Engineer: The target is a DUF4189 domain-containing protein from Mycobacterium branderi: MVVAKAVAVGPVAHADGTYGAIYARPGGPNWAISLGQPTPAKAEDRAMVSCNHIACDKKLAFTDCGALAQRGFDYYAASGPTQPAAESAALAGLPDSSIATSGCNGSSPREENFRS

The starting binder is an antibody Fv: VH: DVQLQESGPSLVKPSQTLSLTCSVTGDSITSDYWSWIRKFPGNRLEYMGYVNYRGGTNYNPSLKSRISITRDTSKNQYYLDLNSVTTEDTATYYCANIKGYYWGQGTLVTVSA VL: DIVLTQSPATLSVTPGNSVSLSCRASQSIYRTVHWYQQKSHESPRLLIKAATTRMSGIPSRFSGSGSGTDFTLSINSVETEDFGMYFCQQYDDNSLTFGGGTKLEIK

Structure prediction before any mutation:
Amino acid sequence: MVVAKAVAVGPVAHADGTYGAIYARPGGPNWAISLGQPTPAKAEDRAMVSCNHIACDKKLAFTDCGALAQRGFDYYAASGPTQPAAESAALAGLPDSSIATSGCNGSSPREENFRS
Amino acid sequence: DVQLQESGPSLVKPSQTLSLTCSVTGDSITSDYWSWIRKFPGNRLEYMGYVNYRGGTNYNPSLKSRISITRDTSKNQYYLDLNSVTTEDTATYYCANIKGYYWGQGTLVTVSA
Amino acid sequence: DIVLTQSPATLSVTPGNSVSLSCRASQSIYRTVHWYQQKSHESPRLLIKAATTRMSGIPSRFSGSGSGTDFTLSINSVETEDFGMYFCQQYDDNSLTFGGGTKLEIK
């Protein structure tokens, strides 16, 4: 698109897609990832809300890519410059785990959680 | 290095309101859930309630008619008000984050005529 | 509310012996249980989070186990500094209930 022209008067809060966060519930099934948010606070808010449990804990705040490894109800999150790098780091931090979710910032806001 | 500190009166008369302050340093109170817990003379712990990062609250049903938890983000403090106290409210009162990682030192409040 | 029942209420032990403290939930709560230690005149100290995860700085003689409704805190070779109260707390729902506690005392 566009469009340099006809720039709207006043600031428009565009998602620059830089900030992500991962939350998970220690000892329970809940987790969420938020990606592409305009601020760290927004990324954390969206991930906490999407995790949908009072006991959800911040596992990671990240600007590039992030991944969440899961083994039962144990969780470990890691970041990396690419999605494969983040996934490898997360798996290394939790032996015998699998990737529950991962993703990279740099696009429009999105989120995913344990129910999806 | 998050630190919590309770302050308020150590003696309150029956039927009055018990009011306590928790001062938080080392983190913003908008970044966590913050709770009040009390320990009765019989070593029983009771969760009282919390305020979340958006200012929403949740209260122990046994206290719901008498309790109010509020916060002041500019002072990085949150508060407990417990109305209509009786001698059964005598306890050590703690502030803590909901995850239990950080606790204040506790303050003994005695309710006595 | 989710009720946590701790047993025994009091446990007398000679230092060097090992003990197990029980916490039972009135419904399944996965592993959403914390264990706290509280010594006289101190605030509670989180020992074990999520039933099994020992907090940083907690001696390896402490361990937690269990899932569902039955949870155990084990102390291998009790030391004199371990005497005091032990509480479990559920965080499965927002009632955040504590167990009644187990007092660990010298025999």

How does it sit?

Analyst: All structures and binding outcomes here are computed predictions, not measurements. Binder residues carry HC or LC for the heavy or light chain, numbered sequentially along each.

HC Y33, HC Y50, HC I98 and LC L96 surround target I54. On the target's helix, HC Y53 rests against M48 and hydrogen bonds to D45, which also forms a salt bridge with HC R54. HC K99 and HC Y101 hold target D57. The light chain covers the target's R25 to P29 loop, along with H53, A55, F73 and D74.

Engineer: The first trial is HC R54N, replacing the CDR-H2 arginine paired with target D45. How does it look for binding?

Analyst: Poor; predicted binding deteriorates, so the starting design remains the parent. The variant cannot be placed reliably, but asparagine may be too short to reach D45.

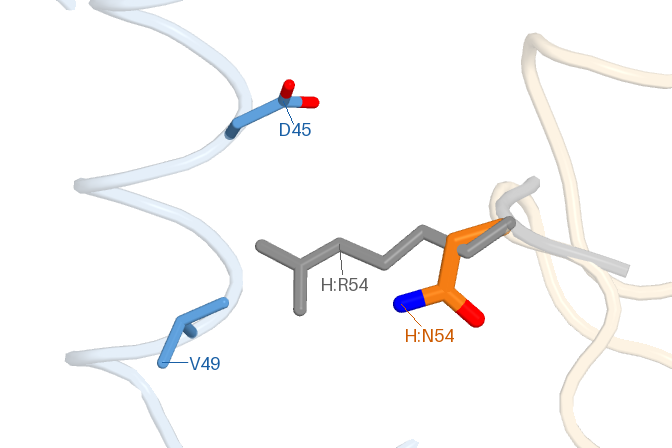
HC R54N near target D45 and V49, with the old side chain gray, the new one orange and target residues blue. These views use one predicted model apiece and draw its polar contacts as dashes; the text follows the consensus of the predictions, so the two can differ.

Engineer: LC T32 in CDR-L1 lies against target R25. Is LC T32S likely to strengthen binding?

Analyst: Yes, by a large predicted margin, and this becomes the parent. Serine hydrogen bonds to R25. Losing the methyl group probably lets the hydroxyl turn toward the arginine.

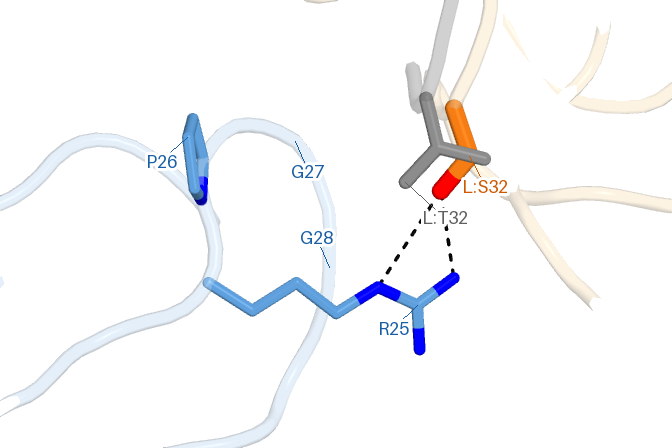
LC T32S beside target R25, P26, G27 and G28.

Engineer: Next is HC Y53F with LC Y30L/Y91L/D92N. In the parent, HC Y53 contacts target M48, and LC Y30 covers target P29 and F73. LC Y91 meets target A55 and hydrogen bonds with P26 and H53, while LC D92 pairs with target R25 and bonds through its backbone to H53. What outcome would you anticipate?

Analyst: A large predicted improvement, and all four carry forward. HC F53 spans target M48 and V49, LC L30 keeps F73, and LC L91 only grazes the target. LC N92 hydrogen bonds to R25 and keeps the H53 bond. Framework LC K49 gains a salt bridge to target D57, while HC Y33 leaves M48. Phenylalanine plausibly suits the nonpolar helix patch, but no single substitution can take the credit.

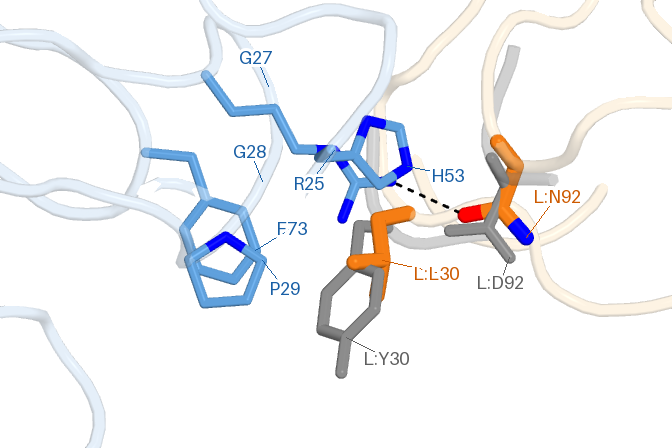
LC Y30L/D92N with target R25, P29, H53 and F73.

Engineer: HC N52 has no stable target contact, and LC T53 just brushes target D74. Should HC N52H with LC T53E be considered a downgrade?

Analyst: No, a predicted upgrade, and the new parent. HC H52 still has no stable partner, and LC E53 only skims target P26, so the contacts don't explain the gain.

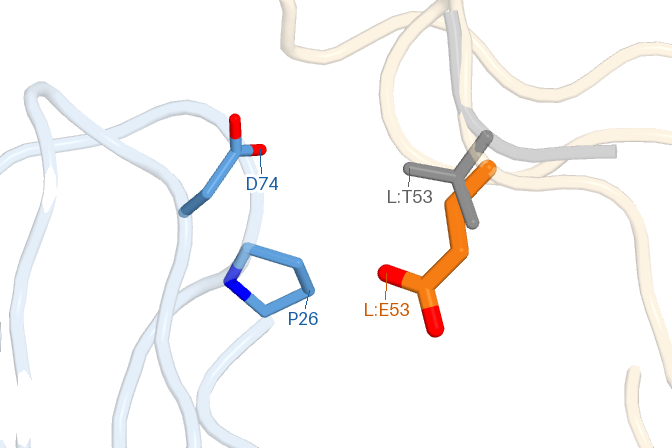
LC T53E near target P26 and D74.

Engineer: Now HC K99N with LC R31Y/L91W/N94A. HC K99 lies along target A55 and D57 and bonds to the C56 backbone. LC R31 bonds to the backbones of target G27 and F73 and pairs with D74. LC L91 and LC N94 make only glancing contact. Is binding preserved?

Analyst: No, it is predicted to fall sharply, and the parent stays. No dependable arrangement emerges. Removing two basic residues that face target aspartates is a plausible cause, though the bulky tryptophan could contribute.

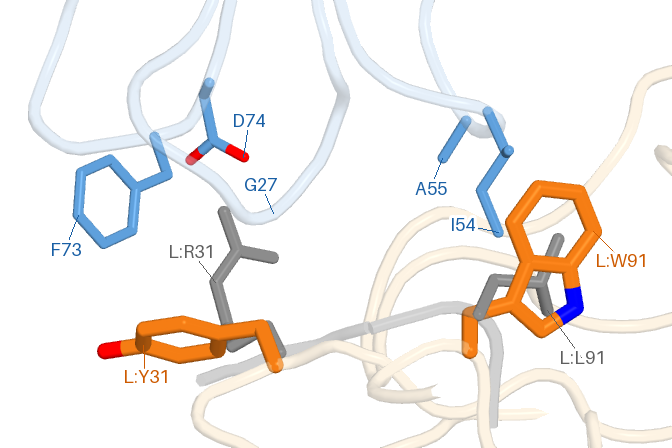
LC R31Y/L91W laid onto the parent's pose, with target G27, I54, A55, F73 and D74.

Engineer: HC H52N/F53Y with LC E53T/N92D restores four starting residues. HC F53 covers target M48 and V49, LC N92 bonds to target R25 and H53, and the other two make little or no contact. Is binding up, down or flat?

Analyst: Down in the prediction, so the parent stands. HC Y53 keeps both helix contacts, and LC D92 regains its R25 salt bridge. The contacts offer no clear cause, although this trial does undo the favorable HC H52 and LC E53 pair.

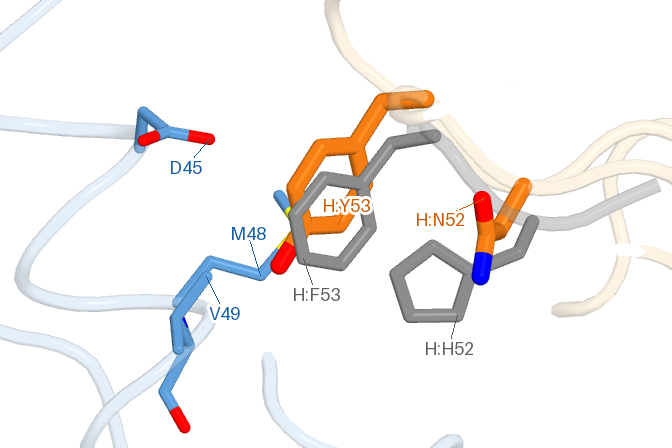
HC H52N/F53Y near target D45, M48 and V49.

Engineer: LC N92D/D93V changes that same partner of target R25 and H53, plus a CDR-L3 neighbor that grazes target I54. How does it look?

Analyst: Unremarkable, with predicted binding about unchanged and the parent retained. LC D92 forms the salt bridge and keeps its backbone bond, while LC V93 hardly reaches I54. The negative charge effectively moves one position, and pairing it with R25 brings no evident advantage.

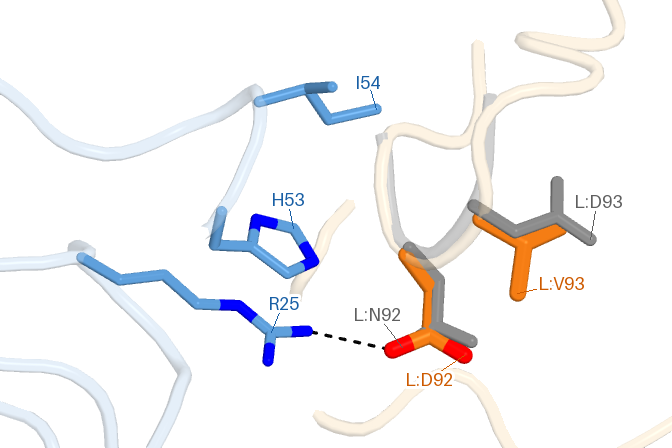
LC N92D/D93V with target R25, H53 and I54.

Engineer: HC R54 pairs with target D45 but sits near the positive R46, and HC I98 leans on target I54. Is HC R54T/I98L likely to strengthen binding?

Analyst: No, it is predicted to weaken it, and neither is kept. HC L98 still meets I54, but HC T54 has no lasting contact. Losing D45 probably costs more than easing the repulsion from R46 returns, though the leucine's effect isn't separated.

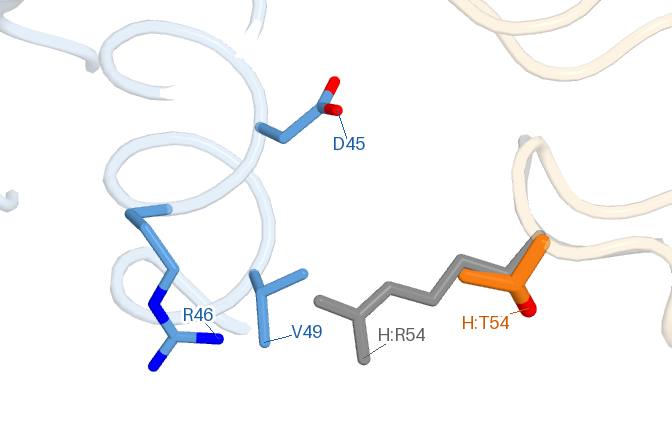
HC R54T near target D45, R46 and V49.

Engineer: What would you anticipate from HC Y33F with LC L30E/L91Y/N92H? HC Y33 contacts target I54, LC L30 contacts target F73, LC L91 skims target H53 to A55, and LC N92 bonds to target R25 and H53.

Analyst: A steep predicted decline, leaving the parent in place. HC F33 adds target M48, and LC Y91 regains target P26 and A55, while HC K99 loses A55. LC E30 abandons F73 for a salt bridge with R25, which LC H92 no longer binds. The new contacts apparently don't compensate, perhaps because a charged residue replaces nonpolar cover on F73.

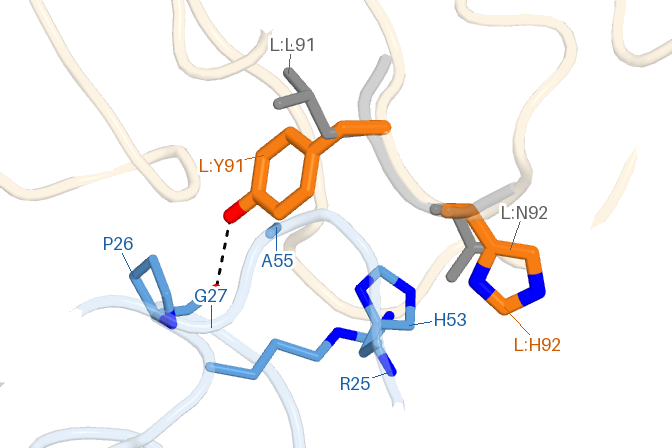
LC L91Y/N92H with target R25, P26, G27, H53 and A55.

Engineer: HC S31 lightly touches target M48, and LC L96 sits against target I54. Is binding preserved with HC S31G and LC L96F?

Analyst: No, modelled binding is greatly reduced, so both are dropped. LC F96 still meets I54 and HC K99 gains a salt bridge to target D57, but HC F53 loses target M48 and V49. The larger ring may shift the target off that contact, or glycine may loosen CDR-H1.

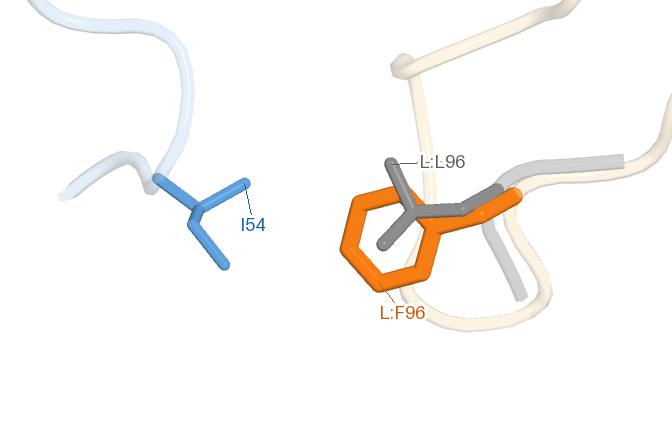
LC L96F beside target I54.

Engineer: LC L91A shortens a side chain that only grazes target H53, I54 and A55. Up, down or flat?

Analyst: Down, as computed, so leucine stays. Alanine grazes the same residues, but HC K99 loses its contact with A55. Leucine's bulk may support the neighboring CDR-H3, which would make it useful despite so little direct contact.

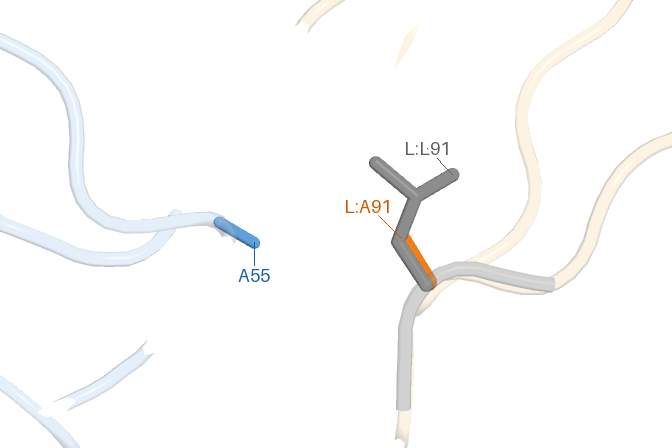
LC L91A beside target A55.

Engineer: LC R31 lies against target G27, bonds to the G27 and F73 backbones and pairs with D74. How does LC R31K look?

Analyst: Unremarkable; expected binding is about the same, and the parent is kept. Lysine preserves the G27 contacts and D74 salt bridge, and rests against F73 instead of bonding to it. LC S32 gains a bond to the G27 backbone. Either long, positive side chain seems to serve.

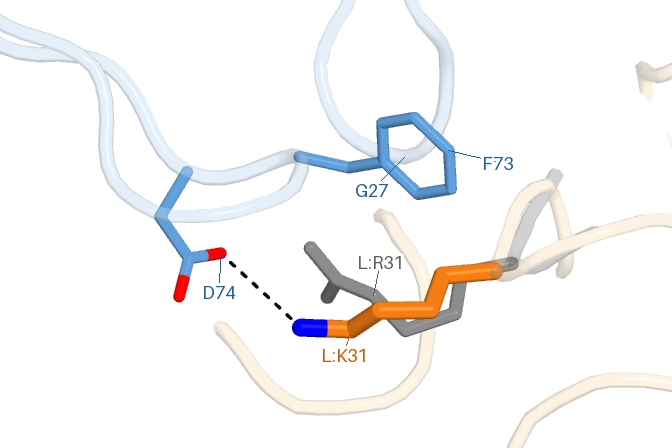
LC R31K with target G27, F73 and D74.

Engineer: LC R31I/A50R changes that same arginine and the CDR-L2 alanine against target P26. Is it likely to strengthen binding?

Analyst: No, it is predicted to weaken it greatly, and is set aside. With no trustworthy placement, the new contacts are unknown. Isoleucine cannot pair with target D74, and arginine may not fit where alanine meets the proline.

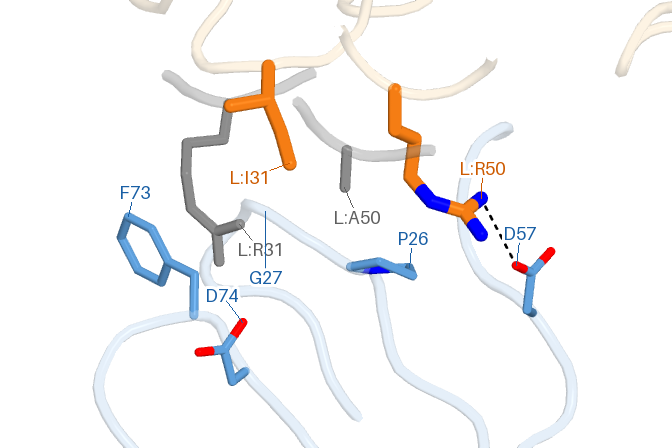
LC R31I/A50R with target P26, G27, D57, F73 and D74.

Engineer: Consider HC F53Y with LC S32D/E53T/N92D. HC F53 covers target M48 and V49, and LC E53 skims target P26. LC S32 and LC N92 both bond to target R25, the latter also to H53. What would you anticipate?

Analyst: A large predicted decline, so the parent holds. Both aspartates form salt bridges with R25, but LC T53 has no stable contact and HC Y53 shifts to target D45. HC Y33 trades target I54 for M48, and HC K99 and HC Y101 lose their packing against target A55 and D57, respectively. Crowding two acids around R25 may pull the heavy chain out of position, though the tyrosine could also be responsible.

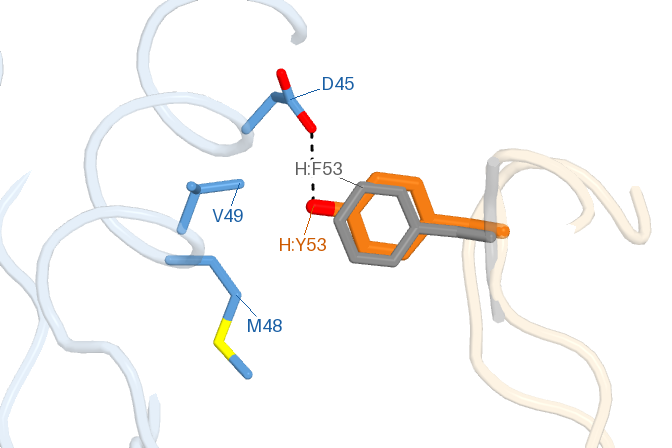
HC F53Y with target D45, M48 and V49, the parent laid onto the variant's pose.

Engineer: Next comes HC Y50L/F53R/Y101H with LC L30N. HC Y50 now just brushes target I54, HC F53 covers target M48 and V49, HC Y101 bonds to target D57, and LC L30 meets target F73. Is binding preserved?

Analyst: No, predicted binding drops severely, and nothing carries forward. The complex is too uncertain to assign contacts. Putting polar residues against two nonpolar patches while altering a partner of D57 could explain it.

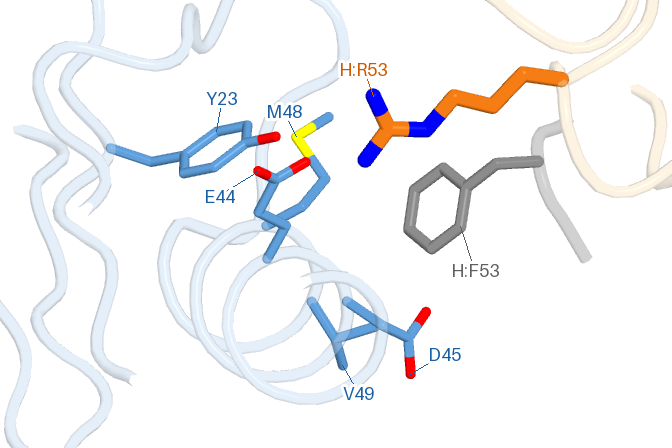
HC F53R with target Y23, E44, D45, M48 and V49.

Engineer: HC Y33L/R54Y replaces the ring against target I54 and the arginine paired with target D45. Up, down or flat?

Analyst: Down, by prediction, and the parent is unchanged. HC L33 only grazes target M48 and I54, HC Y54 lies on target V49 instead of engaging D45, and HC K99 loses target A55. Both thinner packing and the missing polar contact may matter.

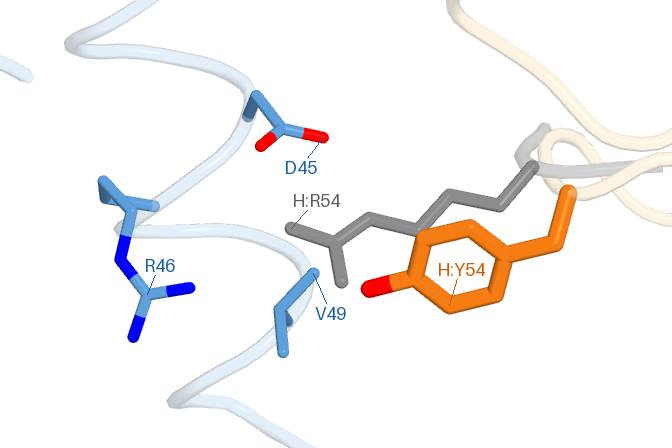
HC R54Y near target D45, R46 and V49.

Engineer: How does HC R54H look alone, again replacing the arginine that pairs with target D45 near R46?

Analyst: Neutral, with predicted binding about level, so arginine stays. Histidine hydrogen bonds to D45 without the like-charge contact with R46. This suggests that engaging D45 matters more than carrying a full positive charge.

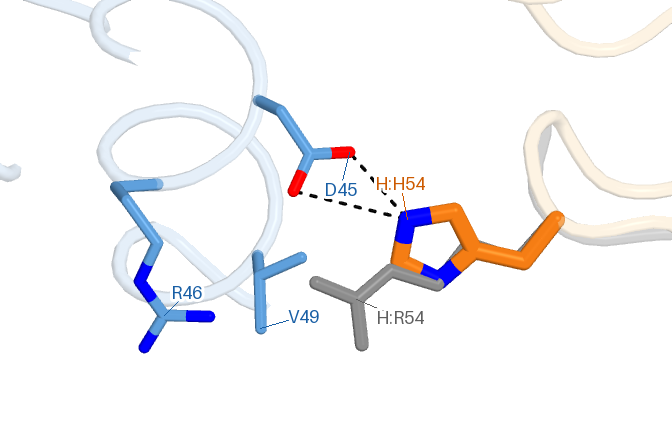
HC R54H near target D45, R46 and V49.

Engineer: Which design is best overall?

Analyst: The one carrying HC N52H/Y53F and LC Y30L/T32S/T53E/Y91L/D92N. It has a confidently modelled interface and is predicted to bind far better than the start: VH: DVQLQESGPSLVKPSQTLSLTCSVTGDSITSDYWSWIRKFPGNRLEYMGYVHFRGGTNYNPSLKSRISITRDTSKNQYYLDLNSVTTEDTATYYCANIKGYYWGQGTLVTVSA VL: DIVLTQSPATLSVTPGNSVSLSCRASQSILRSVHWYQQKSHESPRLLIKAATERMSGIPSRFSGSGSGTDFTLSINSVETEDFGMYFCQQLNDNSLTFGGGTKLEIK

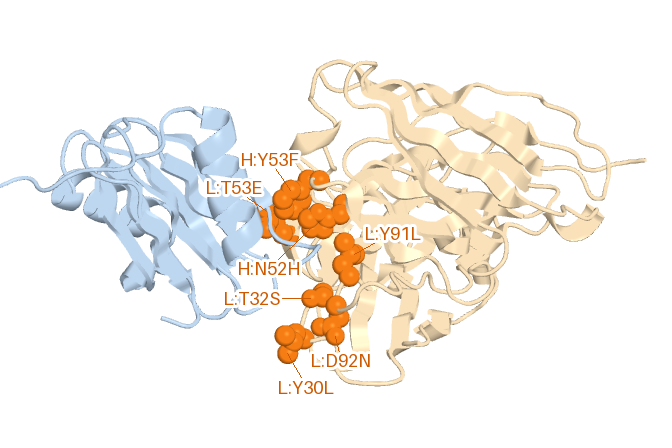
The whole final complex, with the target pale blue, the binder pale orange and side chains that differ from the start as orange spheres.

Engineer: What does this target want from a binder?

Analyst: The predictions favor nonpolar cover in three places: HC Y33, HC I98 and LC L96 around target I54, HC F53 on target M48 and V49, and LC L30 on target F73.

Around those, they favor polar partners with the right reach. Arginine or histidine at HC 54 engages target D45, and arginine or lysine at LC 31 engages target D74 and G27. HC K99, HC Y101 and LC K49 hold target D57, while neutral LC S32 and LC N92 suit target R25. Leucine is preferred over alanine at LC 91, and the HC H52 and LC E53 pair helps for unclear reasons.

They disfavor losing the D45 contact. On the weaker evidence of combined substitutions, they also argue against extra bulk at LC 50 or LC 96, an uncharged LC 31, polar residues on the nonpolar patches, and adding acids around target R25 simply to make salt bridges.